# Shaping a nanobody against an anti-sigma factor antagonist

An isoleucine on a strand edge marks this site on a Micromonospora anti-sigma factor antagonist. Beside it runs a helix that mixes small alanines with acidic side chains. Every structure described here, and every gain or loss in binding, is computed rather than measured.

Target sequence: MHTKPGQLLSTSVADLRITLTNIGGHLLRVSVAGEVDFATSDELRAALDAVLADLTGTPVEVDLAEVPFLDSSGVHALLDAYAGAADRDCRLVVANAQPVVRRVLEITGVLALLGLAPAGR

Starting nanobody: QVQLQESGGGLEQPGGSLRLSCATSGVTGIILALGWYRQAPGKQRELVATFRKGRGIVYADFVEGRFTISRDNAKNTVYLQMNGLRPEDTAVYYCHALIFNPALGEIRNYWGQGTQVTVSS

Predicted starting complex, target first:
């Protein structure tokens, strides 16, 4: 209990849950759970920077299935990762975005830039 | 258990200097980021400076060359040298580590207790 008596914490998603899964040695999946906003986006940036630093040519998939909200900070985190991937000749794609998040990514051009993670997949 | 312990905060005049220290212990995974955030009253916690695996040292734009992050690996300590202090630098400064546990495939945040920096106006 980090708050005064009778007061709940201001956010239940102050931190992201991020897990790394190697898919058959040919794809690294970075699964993200929680809201991506100003308070959490640096965590995502650091995870993606580290993943890209250790890879040579392995595609990276950012799995957004458990991300119910993503704002401009999250968009910038994904764009920074794209720039890092381009510098290293790594492909970076996003996948499984929930409808509201997918809309944000479409409007901001992230899906077109990072490659398409079609809704039917 | 990972522990981060800050020290070095205090009261300073505009233009003054402070050096913050963060002693780290209990780290058994891979550090993906290690550095400093701050939170001013009524504002969200924001990055100040960090060592980021795969990218190097990252400073927030507001630092404007006034702060320098450094580390002493022999002492497991990260430092923030703060010069040219301004009243808007008044905040609680937090040590932060982002650590990957390879056995679980999980990335976790760790935060210190915070140290208050106050710059009089």

Numbering is sequential along each chain, not by antibody convention, and residues belong to the nanobody unless labelled as the target's. Each variant is built from and compared with the template, the best design so far.

## CDR2 and CDR3 along the acidic helix

The first variant is R52K/L98F. In CDR2, R52 forms salt bridges with target D42 and D49 and rests on target A46. In CDR3, L98 lies against target E43 and A46. Following these mutations, predicted binding is greatly reduced, and no reliable pose emerges. Lysine may not reproduce arginine's hydrogen bonding, or phenylalanine may crowd the helix.

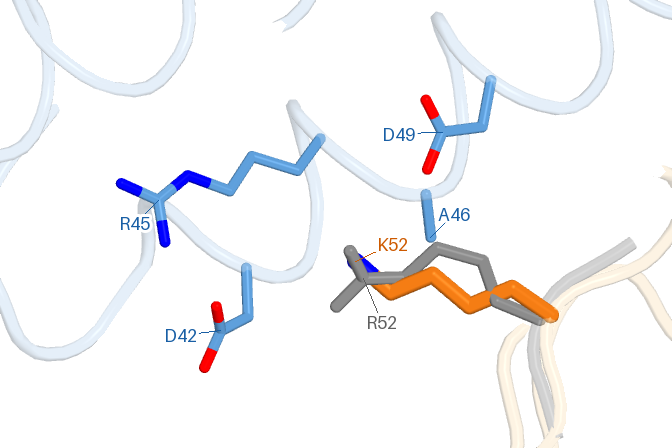
R52K is laid onto the template's pose, with the old side chain gray, the new one orange, and target D42, R45, A46 and D49 blue. Throughout, dashed lines are the polar contacts of just the one model drawn; the discussion ignores those that don't recur across predictions.

G54A/N109Y changes a CDR2 glycine that grazes target D49 and A53, and a CDR3 asparagine that contacts target D15 and hydrogen-bonds to target E43. Taken together, the mutations appear to disfavor binding strongly in the model. The complex cannot be placed with confidence. Tyrosine may be too large for this polar spot, although the alanine could also contribute.

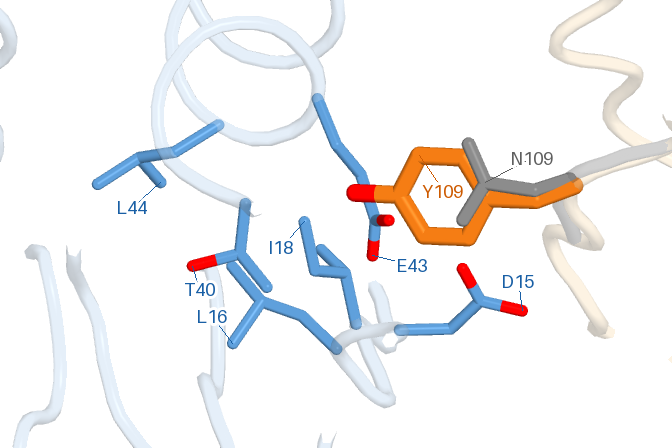
N109Y is overlaid on the template's pose near target D15, L16 and E43.

K53R/G54W alters neighbors in CDR2: K53, which touches target A50 and pairs with target D54, and the lightly engaged G54. The predicted verdict is a severely impaired binder. Without a dependable pose, crowding by tryptophan is only one possible explanation.

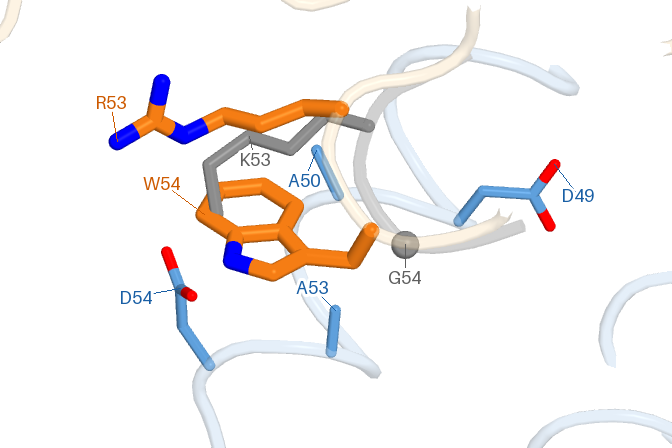
K53R and G54W are superimposed on the template's pose beside target D49, A50, A53 and D54.

R52Y/G105S replaces the arginine bridging target D42 and D49, along with a CDR3 glycine whose backbone hydrogen-bonds to that of target L20. If these mutations were made, binding would be expected to suffer badly. No convincing pose is found. Tyrosine may fit poorly against the helix, or serine may disturb a backbone shape that glycine adopts easily.

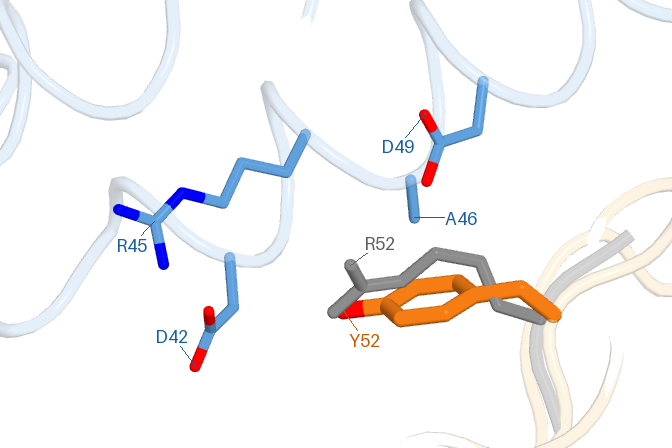
R52Y is laid onto the template's pose among target D42, R45, A46 and D49.

## The margins of the strand and helix

E106R reverses the charge of a CDR3 residue that only brushes target I18 and T19. Following this mutation, computed binding is reduced. The arginine keeps just a glancing contact with target I18, which does little to explain the loss. Added positive charge is evidently no automatic advantage at this acidic site.

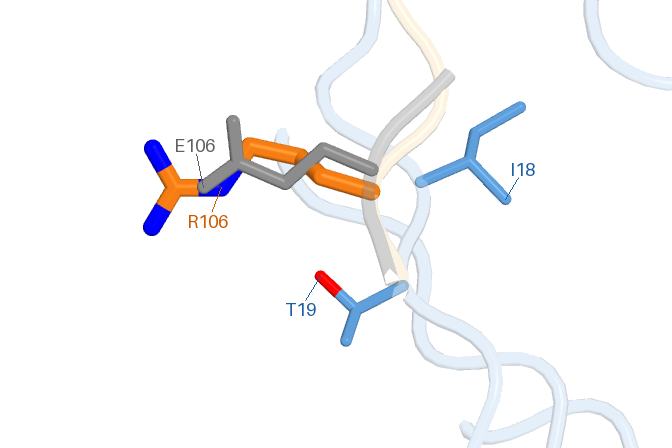
E106R is shown beside target I18 and T19.

K53G/R55Y replaces basic residues in CDR2, where K53 pairs with target D54 and R55 with target D49. As a pair, the mutations appear to disfavor modelled binding heavily, leaving no trustworthy pose. Lost charge pairing is a plausible cause, although neither position is tested alone.

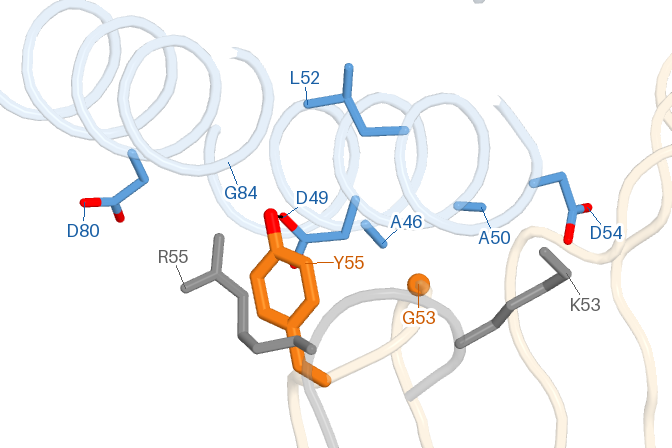
K53G and R55Y are shown with target residues including D49, A50 and D54.

G54E/F100L changes the glycine that skims target D49 and A53, and a CDR3 phenylalanine that leans on target L20. The predicted verdict is a greatly improved binder, and this variant becomes the template.

E54 now packs against target D49 and A53, while L100 hardly reaches target L20. The pose also shifts: N109 gains a hydrogen bond to the backbone of target L16, and framework W111 meets target D15. R52 and K53 lose their packing against target D49 and A50, respectively. A glutamate beside an aspartate is electrostatically unpromising, so the benefit may come from this reseating, which cannot be credited to either mutation alone.

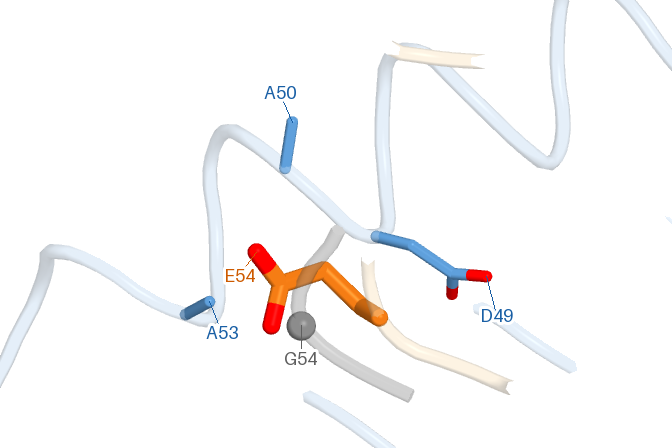
G54E is shown with target D49, A50 and A53.

## The alanine patch and its neighbors

L32N/N109S changes a CDR1 leucine resting on target A50, and the asparagine that touches target D15 and hydrogen-bonds to target L16 and E43. If these mutations were made, binding would be expected to fall sharply. N32 still touches target A50, and S109 keeps only the bond to target E43. L98 slides from target E43 to A47, and W111 leaves target D15. A polar amide may suit the alanine poorly, or the lost contacts around position 109 may matter.

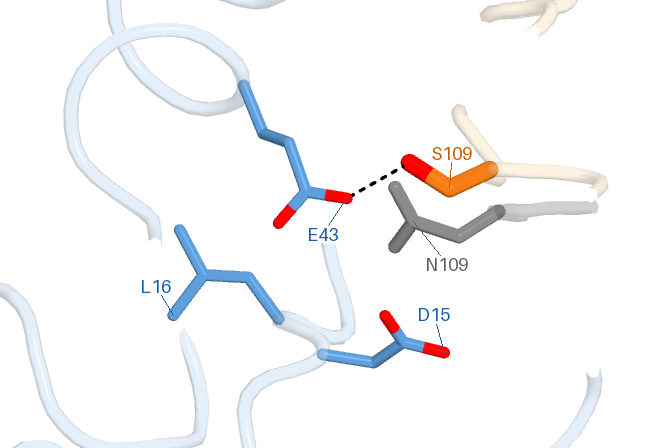
N109S is shown with target D15, L16 and E43.

L98P/L100D replaces CDR3 leucines, the first lying against target E43 and the second just reaching target L20. Following these mutations, predicted binding drops steeply, and the pose becomes uncertain. Proline may distort the loop, while aspartate brings charge near a nonpolar side chain.

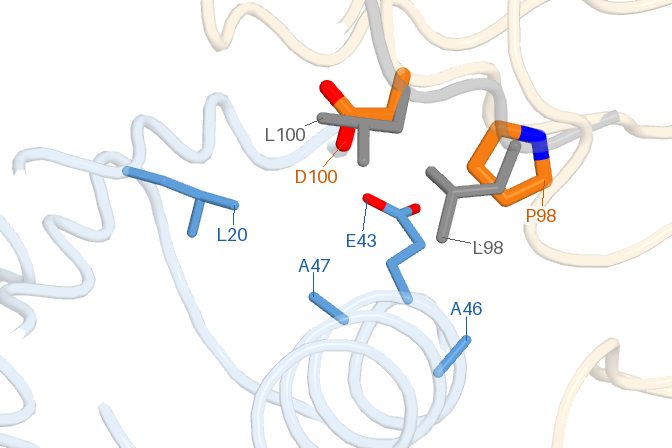
L98P and L100D are overlaid on the template's pose near target L20, E43, A46 and A47.

G105D/I107S alters the CDR3 residues that pair backbone to backbone with target L20 and I18, respectively. The I107 side chain also nestles among target I18, L20 and A47. Together, the mutations appear strongly unfavorable to modelled binding, and no reliable pose remains. Serine probably cannot fill the hydrophobic patch, and aspartate may strain the backbone pairing.

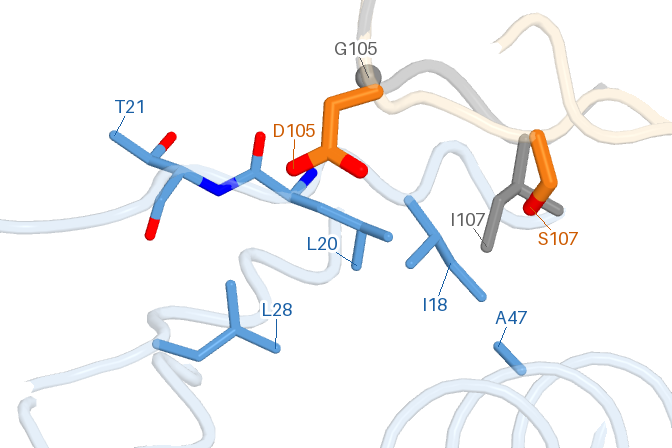
G105D and I107S are laid onto the template's pose near target I18, L20 and A47.

The next variant is N109S alone, replacing the asparagine that contacts target D15, L16 and E43. The predicted verdict is an improved binder, and the mutation joins the template. Serine keeps the contact with target D15 and the hydrogen bond to target E43, but gives up the bond to target L16. A smaller polar group may simply fit more comfortably. The comparison also points to L32N as the damaging mutation in L32N/N109S.

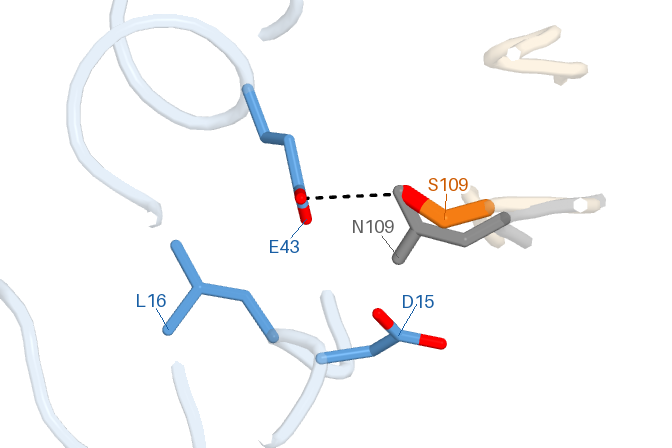
N109S is drawn beside target D15, L16 and E43.

## CDR2 and the helix aspartates

R52H/Y110R changes the arginine paired with target D42 and D49, and a CDR3 tyrosine with no persistent target contact. If these mutations were made, binding would be expected to improve, and both enter the template.

H52 hydrogen-bonds to target D42 and stays against target A46. R110 makes no lasting contact, and R55 now lies near the like-charged target R45. Salt bridges from position 52 therefore seem dispensable in this template, though the contacts do not reveal which mutation brings the gain.

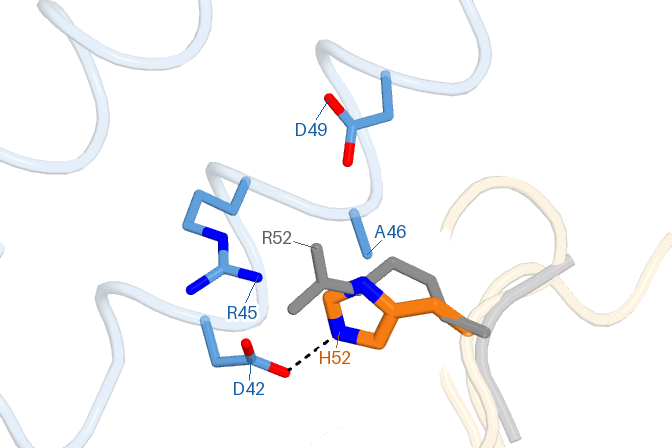
R52H is shown with target D42, R45, A46 and D49.

E54I replaces the glutamate lying against target D49 and A53. Taken on its own, it appears to disfavor binding in the model. Isoleucine keeps those contacts and adds target A50, while H96 gains a hydrogen bond to target E43. These additions do not explain the loss; perhaps a flexible, polar side chain suits this position better than a branched, nonpolar one.

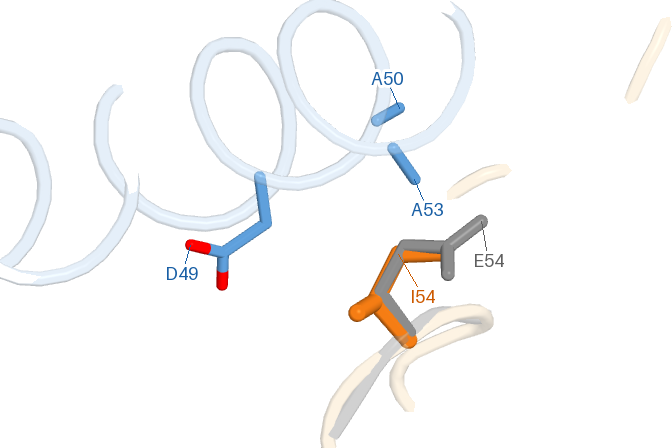
E54I is shown against target D49, A50 and A53.

## CDR1 and the strand edge

L32S/I107A shortens the leucine on target A50 and the isoleucine among target I18, L20 and A47. The predicted verdict is a severely impaired binder, with no credible pose. Loss of hydrophobic packing is the likely cause, consistent with the earlier variants at both positions.

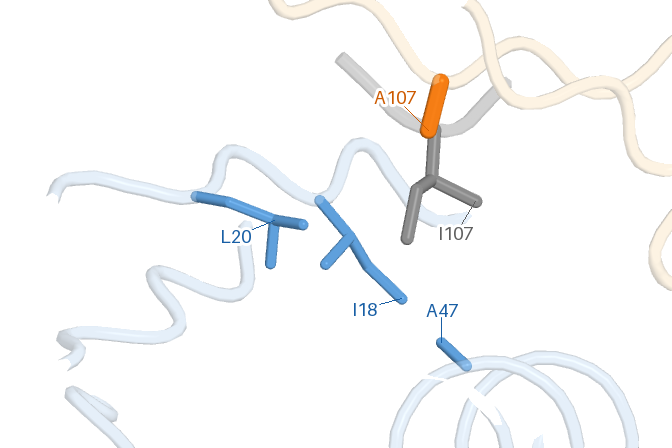
I107A is superimposed on the template's pose among target I18, L20 and A47.

A33Y/R108D changes a CDR1 alanine that grazes target A46, and a CDR3 arginine that lies along target R17 and hydrogen-bonds to the backbone of target I18. If these mutations were made, binding would be expected to weaken greatly. No dependable pose is found. Tyrosine may collide with the helix, or aspartate may be too short to replace arginine's packing, despite complementing the charge of target R17.

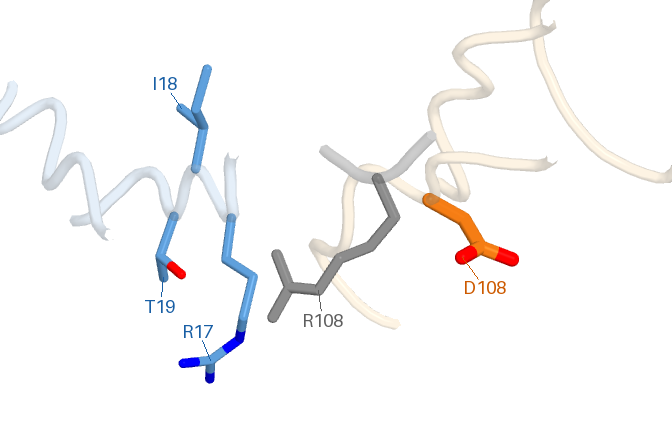
R108D is laid onto the template's pose beside target R17, I18 and T19.

## The whole interface

The best design carries R52H/G54E/F100L/N109S/Y110R. It is predicted to bind far better than the starting nanobody, and its interface is modelled with confidence.

Final nanobody: QVQLQESGGGLEQPGGSLRLSCATSGVTGIILALGWYRQAPGKQRELVATFHKERGIVYADFVEGRFTISRDNAKNTVYLQMNGLRPEDTAVYYCHALILNPALGEIRSRWGQGTQVTVSS

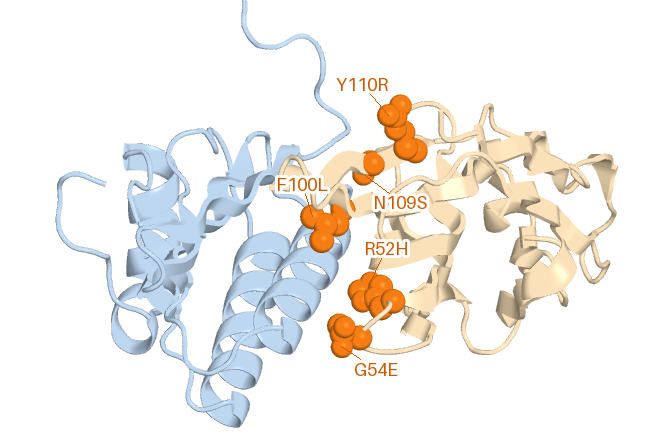
The final complex shows the target in pale blue, the nanobody in pale orange, and the side chains that differ from the start as orange spheres.

Along the target strand, the predictions favor backbone pairing through G105 and I107, a substantial hydrophobic side chain at 107, and retention of R108. Along the helix, they favor leucines at 32 and 98, a hydrogen-bond donor such as H52 facing target D42, glutamate at 54 between K53 and R55, and a small polar residue at 109 facing target E43. Framework residues extend the interface over target D15, D37, F38, A39 and D42.

The clearest changes to avoid are asparagine at 32, isoleucine at 54 and arginine at 106. The predictions also disfavor small side chains at 107 and new bulky aromatics facing the helix, although that evidence comes only from paired mutations.